The target was the ArnR1-like winged helix-turn-helix domain-containing protein from Candidatus Bathyarchaeota archaeon.

Target sequence: MGNRTKYDICFGILKAVKEGCSKPTHIMHLTNLNPNALEVYLSLLSRHGLISRKLNSRRGGPDYEITRKGKEAILRMRKVAELLPLSRSKQQTI

Starting nanobody, numbered sequentially along the chain: QVQLQESGGGLVQAGGSLRLSCAASGSTFNIKSMGWYRQAPGKQREFVAISTSDLGAEAGSVKGRFTISRDNAKNTVYLQMNSLEPEDTAVYYCNVWVSSRDYWGQGTQVTVSA

Structure prediction before any mutation:
Amino acid sequence: MGNRTKYDICFGILKAVKEGCSKPTHIMHLTNLNPNALEVYLSLLSRHGLISRKLNSRRGGPDYEITRKGKEAILRMRKVAELLPLSRSKQQTI
Amino acid sequence: QVQLQESGGGLVQAGGSLRLSCAASGSTFNIKSMGWYRQAPGKQREFVAISTSDLGAEAGSVKGRFTISRDNAKNTVYLQMNSLEPEDTAVYYCNVWVSSRDYWGQGTQVTVSA
Repeated sequence: MGNRTKYDICFGILKAVKEGCSKPTHIMHLTNLNPNALEVYLSLLSRHGLISRKLNSRRGGPDYEITRKGKEAILRMRKVAELLPLSRSKQQTI
Repeated sequence: QVQLQESGGGLVQAGGSLRLSCAASGSTFNIKSMGWYRQAPGKQREFVAISTSDLGAEAGSVKGRFTISRDNAKNTVYLQMNSLEPEDTAVYYCNVWVSSRDYWGQGTQVTVSA
């Protein structure tokens, strides 16, 4: 019963990327997602312009960076939580 | 270059605790994440815990028993390991992500006896 909503998952990914976690495996570990789920959410967030996908030619795979729109989304999500604190527990971590 | 100094490994009885430390030195500007992986004999290296400056997570298999923490000023990451079990026996490796590169420690042996 403690499953996260899609909103919670997206918020966690945005925070991780804002912290500078550009590498998908690091994002996966911070957000406790399986690889298929991670791909779905990264694609979703990228399509809506909240993160940007960049090819890392040295490492040979995608890196992700937070966009201005993504930072704004984080700010607004935090404000909603402050105004309407729901019981997601103190783990407000990932 | 980044140098990693790990400490805190050793032999402990089941149910006991250990605290691992890993200090990063050298070109440590903008460390993005620090973390711990482990490798038991005959198994692949597996994720244990990761921390950024503000966020942290532990693998499901150790959640509730292991806690990662980080001293950003000292570029040091810690792994508090409680309620240790023989299955936690492994070489534990420190990992640091900086400037889009992974750096790895030499590893420290943790052995949990029944």

All structures and outcomes below were predicted by computer, and none was checked by experiment.

## Round 1: S53F and D54Y

The CDR2 replacements S53F and D54Y were together predicted to be neutral, and the starting design was kept. F53 gave up serine's hydrogen bond to target E19. Y54 removed a negative charge beside that glutamate and made a backbone hydrogen bond to it, while binder W97 gained a hydrogen bond to target S22. Gains and losses may have cancelled.

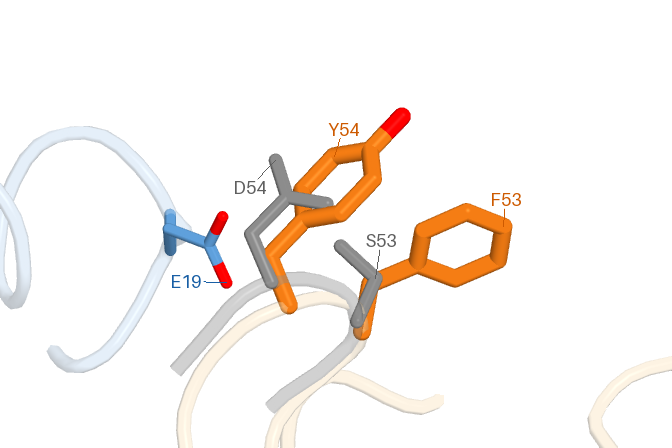
S53F and D54Y near target E19, with old side chains in gray, new ones in orange and target residues in blue. Here and below, any dashes link polar atoms that lie close in one sampled model; the discussion ignores those that don't recur across predictions.

## Round 2: G56I and N95R

Combining G56I in CDR2 with N95R in CDR3 ranked far lower than the starting design. G56 had only grazed target L30 and I94, and N95 target H26. Either larger side chain may have lacked room, but the variant had no reliable binding pose to inspect.

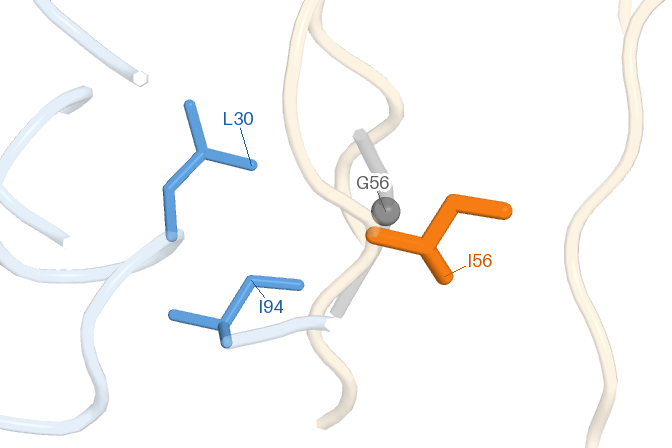
G56I near target L30 and I94, with the variant overlaid on the earlier design's pose.

## Round 3: D54R

On its own, D54R was expected to enhance affinity, and it was carried forward. The aspartate had pressed a negative charge against target E19. Arginine kept that packing, made a backbone hydrogen bond to E19 and paired its backbone with that of target I94. Trading repulsion for a complementary charge probably helped, although no salt bridge appeared.

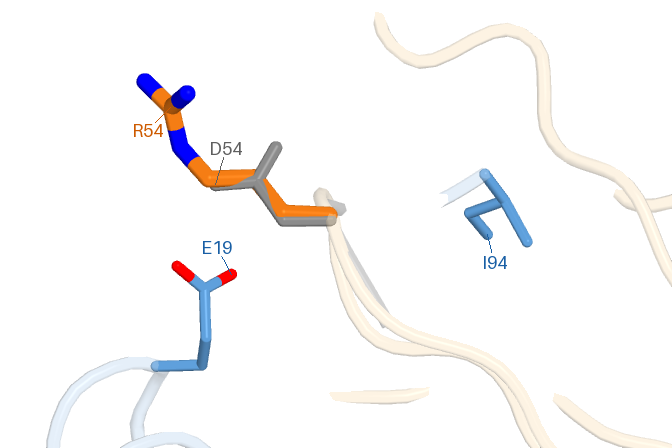
D54R with target E19 and I94.

## Round 4: S33H and A57I

S33H in CDR1 and A57I in CDR2 were jointly predicted to be strongly deleterious. S33 had lain at the fringe of target H26, and A57 had rested on target L30. No dependable pose emerged, so crowding by either bulkier residue was only a possible cause.

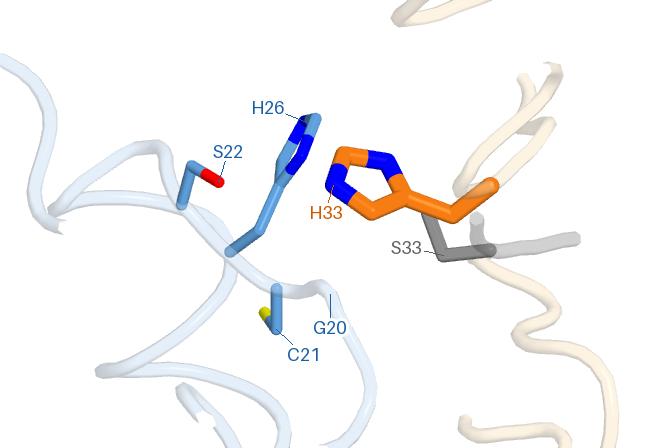
S33H near target G20, C21, S22 and H26.

## Round 5: S53D

S53D ranked about level with the best design so far and was not adopted. Serine's hydrogen bond to target E19 gave way to a backbone one, with the new carboxylate close to E19's like charge. Hydrogen bonds gained from binder S99 to target R58 and binder D102 to target H26 may have offset the repulsion.

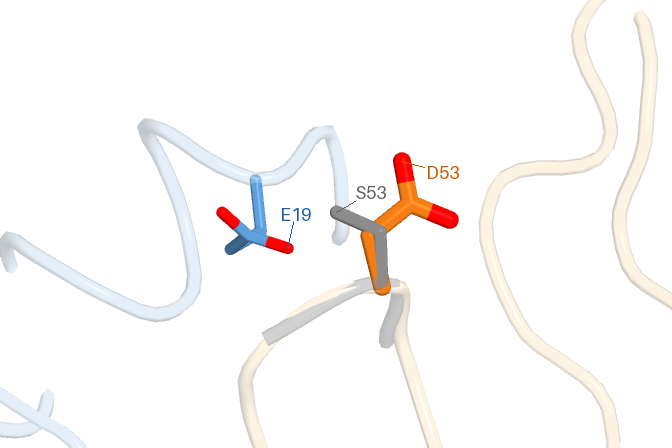
S53D beside target E19.

## Round 6: T52R and G56A

The CDR2 pair T52R and G56A was expected to reduce affinity sharply. In the best design so far, T52 lay against target E19 and hydrogen-bonded to it, while G56 made a backbone-to-backbone hydrogen bond with target Q92. The variant could not be placed with confidence. Arginine may have been too long, or the loop may have needed glycine's backbone freedom.

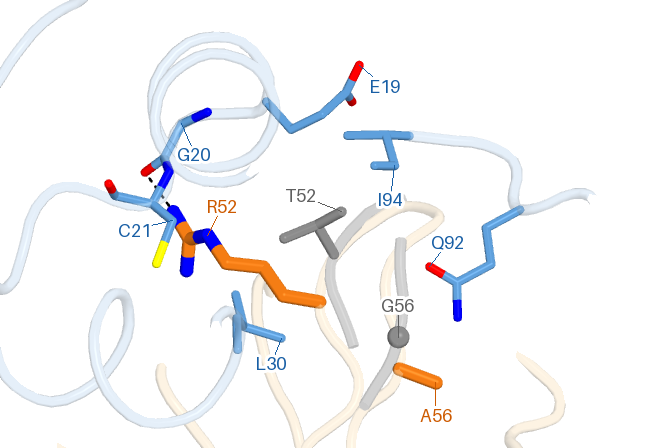
T52R and G56A among target E19, G20, C21, L30, Q92 and I94.

## Round 7: S53D and R54G

S53D, now paired with R54G, ranked lower than the best design so far. G54 retained the backbone hydrogen bond to target E19 but lost arginine's packing there and the backbone link to target I94. D53 brought a like charge to E19, and binder T52 lost its hydrogen bond to it, although binder S100 gained one to target D63. Since S53D alone had been neutral, removing the arginine was the likelier cause.

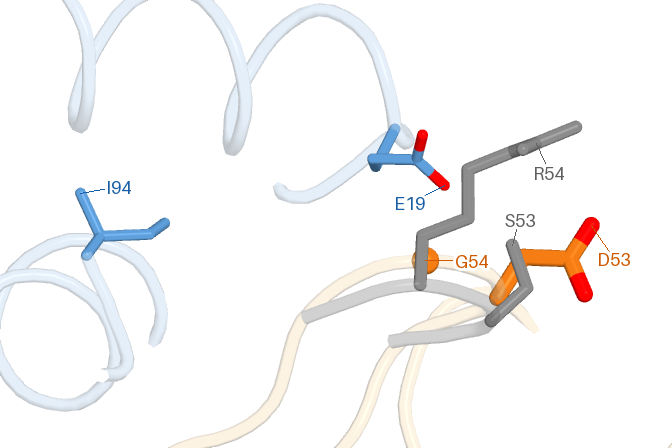
S53D and R54G with target E19 and I94.

## Round 8: I50L and L55V

For I50L with L55V, both in CDR2, the prediction was strongly deleterious. I50 had nestled against target H26, H29 and L30, and L55 against target K15, E19 and L30. Both replacements preserved hydrophobicity, yet no credible pose remained, suggesting that branching or reach mattered at one or both positions.

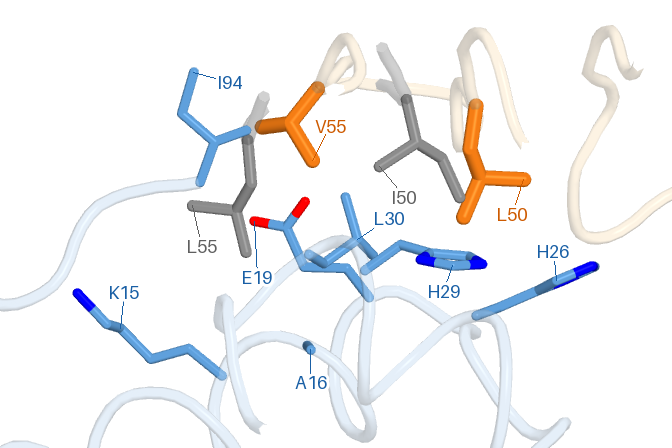
I50L and L55V near target K15, A16, E19, H26, H29 and L30.

## Round 9: K32H and T52F

K32H in CDR1, together with T52F, was expected to reduce affinity. H32 lost lysine's contact with target G20. F52, unable to supply threonine's hydrogen bond to target E19, settled against target G20, C21 and L30. The pose shifted, costing binder R54 its backbone hydrogen bond to E19 and binder L55 its contact with target K15. The new packing apparently did not repay those losses.

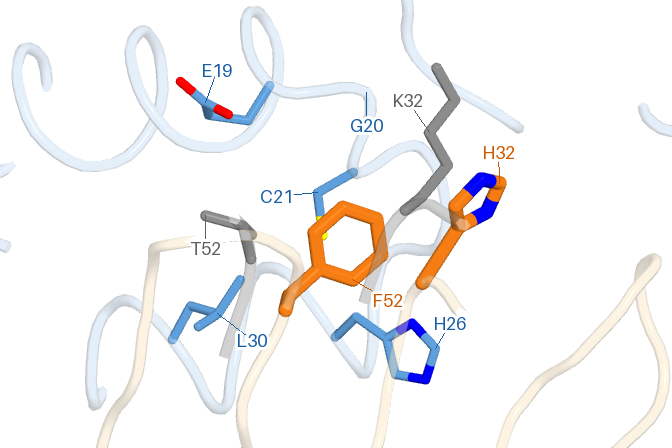
K32H and T52F with target E19, G20, C21, H26 and L30.

## Round 10: I50V and G56H

The variant carrying I50V and G56H ranked far below the best design so far, and its pose was uncertain. Valine shortened the side chain that had met target H26, H29 and L30, while histidine added bulk where the binder's backbone had paired with target Q92. Either could have been responsible.

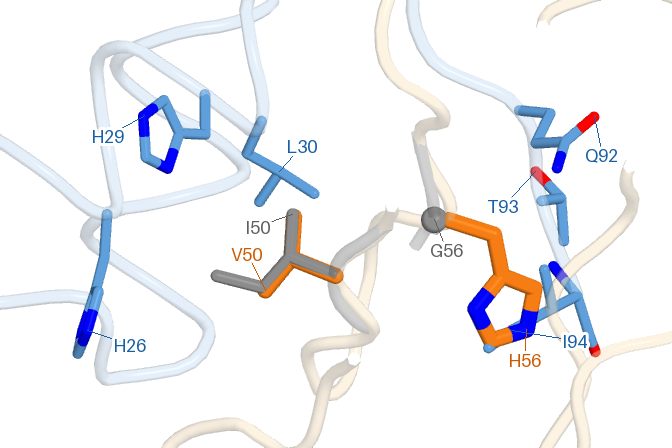
I50V and G56H near target H26, H29, L30 and Q92, overlaid on the earlier design's pose.

## Round 11: K32L and G56N

A large drop in affinity was expected from K32L with G56N. These replaced the binder residues that had touched target G20 and bonded to target Q92, and no trustworthy pose resulted. Every replacement of G56 had now fared badly, hinting at a need for glycine, though each had come with another change.

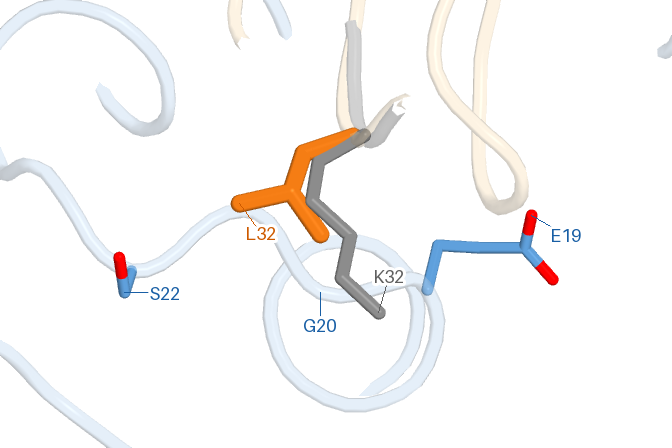
K32L near target E19, G20 and S22, overlaid on the earlier design's pose.

## Round 12: K32L and W97D

Pairing K32L with W97D in CDR3 was predicted to be highly deleterious. L32 scarcely reached target G20. Tryptophan had covered target K23 and H26, whereas aspartate kept only the H26 contact and formed a salt bridge with target R59. That charge pair seemingly could not make up for the packing lost at the two positions.

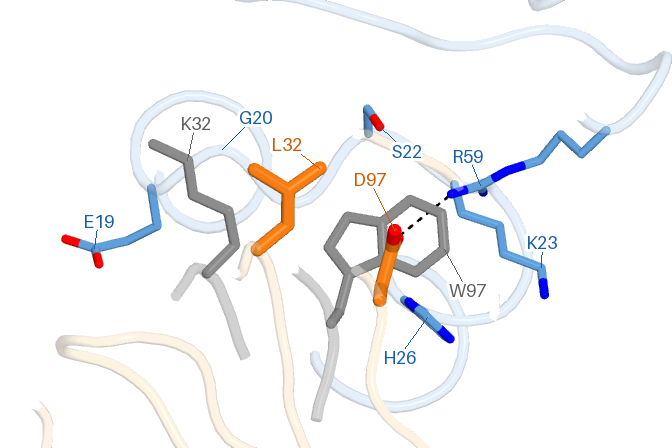
K32L and W97D with target G20, K23, H26 and R59.

## Round 13: T52D and S53D

With T52D and S53D together, the design ranked much lower and lacked a convincing pose. Both original residues had hydrogen-bonded to target E19. Because S53D alone had been tolerated, the likely problem was losing threonine or clustering negative charges beside the glutamate.

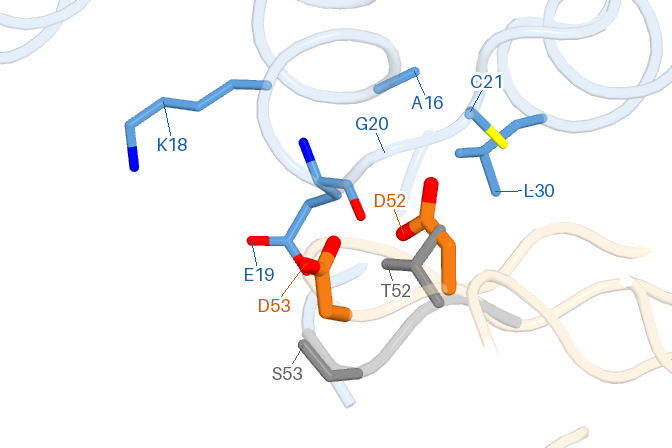
T52D and S53D near target K18, E19 and G20, overlaid on the earlier design's pose.

## Round 14: S100K and R101Q

The CDR3 replacements S100K and R101Q were predicted to be beneficial, and both joined D54R in the best design so far. S100 had only brushed target N56 and D63, and R101 had made no consistent contact. K100 formed a salt bridge with target E65 and a backbone hydrogen bond to target N56. Q101 lay against target R58 and hydrogen-bonded to it. Hydrogen bonds also appeared from binder Y37 to target H29 and binder D102 to target H26.

The pair moved a positive charge toward a glutamate and offered the target's arginine a neutral partner. Both changes made chemical sense, but their contributions could not be separated.

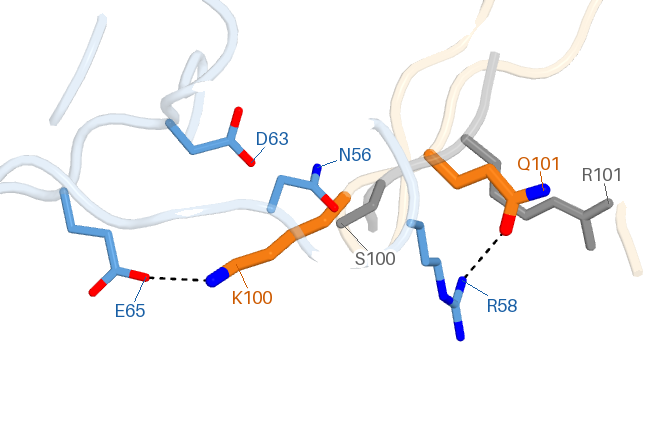
S100K and R101Q with target N56, R58, D63 and E65.

## Round 15: S33T and S99N

S33T in CDR1 with S99N in CDR3 ranked higher than the best design so far, and both were retained. Where S33 had barely reached target H26, threonine, larger by a methyl group, packed against target C21. N99 preserved serine's backbone hydrogen bond to target R58. The added packing was a plausible explanation, though neither replacement was tried alone.

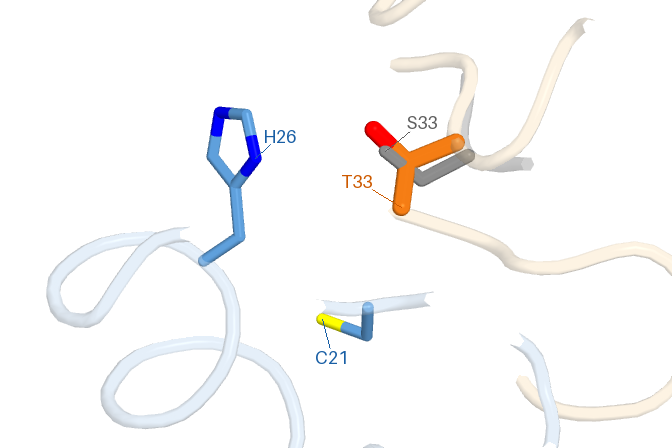
S33T near target C21 and H26.

## Round 16: D102N

D102N in CDR3 was expected to reduce affinity and was discarded. Aspartate had formed a salt bridge with target K23 and a hydrogen bond to target H26; the similarly sized but uncharged asparagine kept neither. Binder T33, L55 and W97 also lost their respective contacts with target C21, L30 and S22, suggesting that the charge had helped to seat the wider interface.

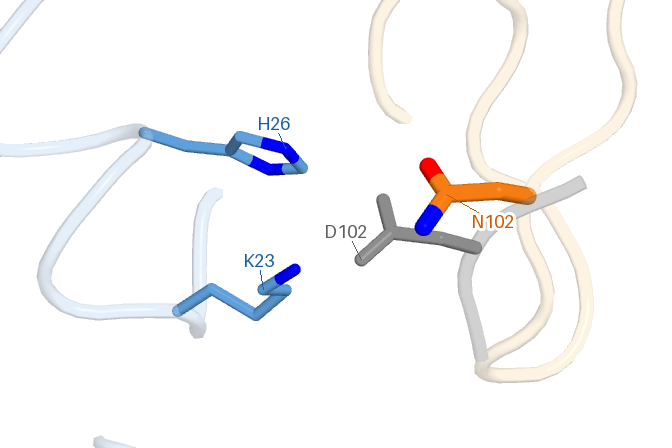
D102N with target K23 and H26.

## What the predictions favored

The best design overall came from round 15 and carried S33T, D54R, S99N, S100K and R101Q. It ranked far higher than the starting nanobody, with a confidently modelled interface.

Final sequence: QVQLQESGGGLVQAGGSLRLSCAASGSTFNIKTMGWYRQAPGKQREFVAISTSRLGAEAGSVKGRFTISRDNAKNTVYLQMNSLEPEDTAVYYCNVWVNKQDYWGQGTQVTVSA

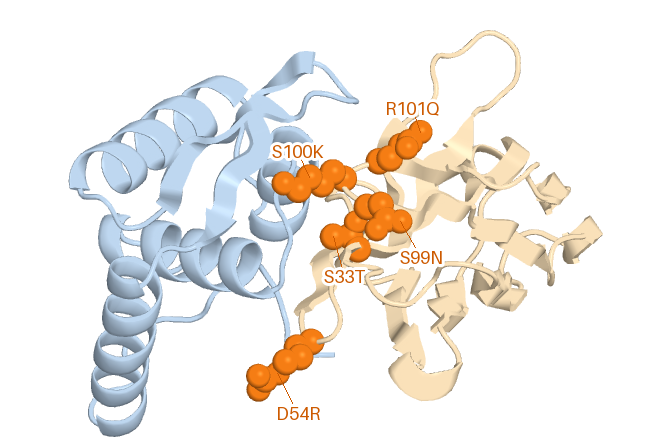
The final complex, with the target in pale blue, the binder in pale orange and side chains that differ from the start as orange spheres.

The clearest preferences, each isolated by a single replacement, concerned charge: arginine at binder position 54 beside target E19, and aspartate at 102 against target K23 and H26. The predictions also favored, as pairs, lysine at 100 facing target E65 with glutamine at 101 facing target R58, and threonine at 33 against target C21 with asparagine at 99.

Around these, the favored binder kept a small hydrogen-bonding threonine at 52 for target E19, while position 53 was more permissive. Binder Y37, F47, I50, L55 and A57 supplied aromatic and aliphatic packing across target H26, H29 and L30. Binder W97 covered target K23 and H26, K32 met target G20, and G56 paired backbones with target Q92. Support for these residues came only from contacts or combined replacements.

The predictions argued against clustering acidic residues near target E19 or neutralizing binder D102. More tentatively, they disfavored any side chain at binder position 56, bulk at 52, replacing K32, and reshaping or shrinking the hydrophobic side chains at 50, 55 and 97.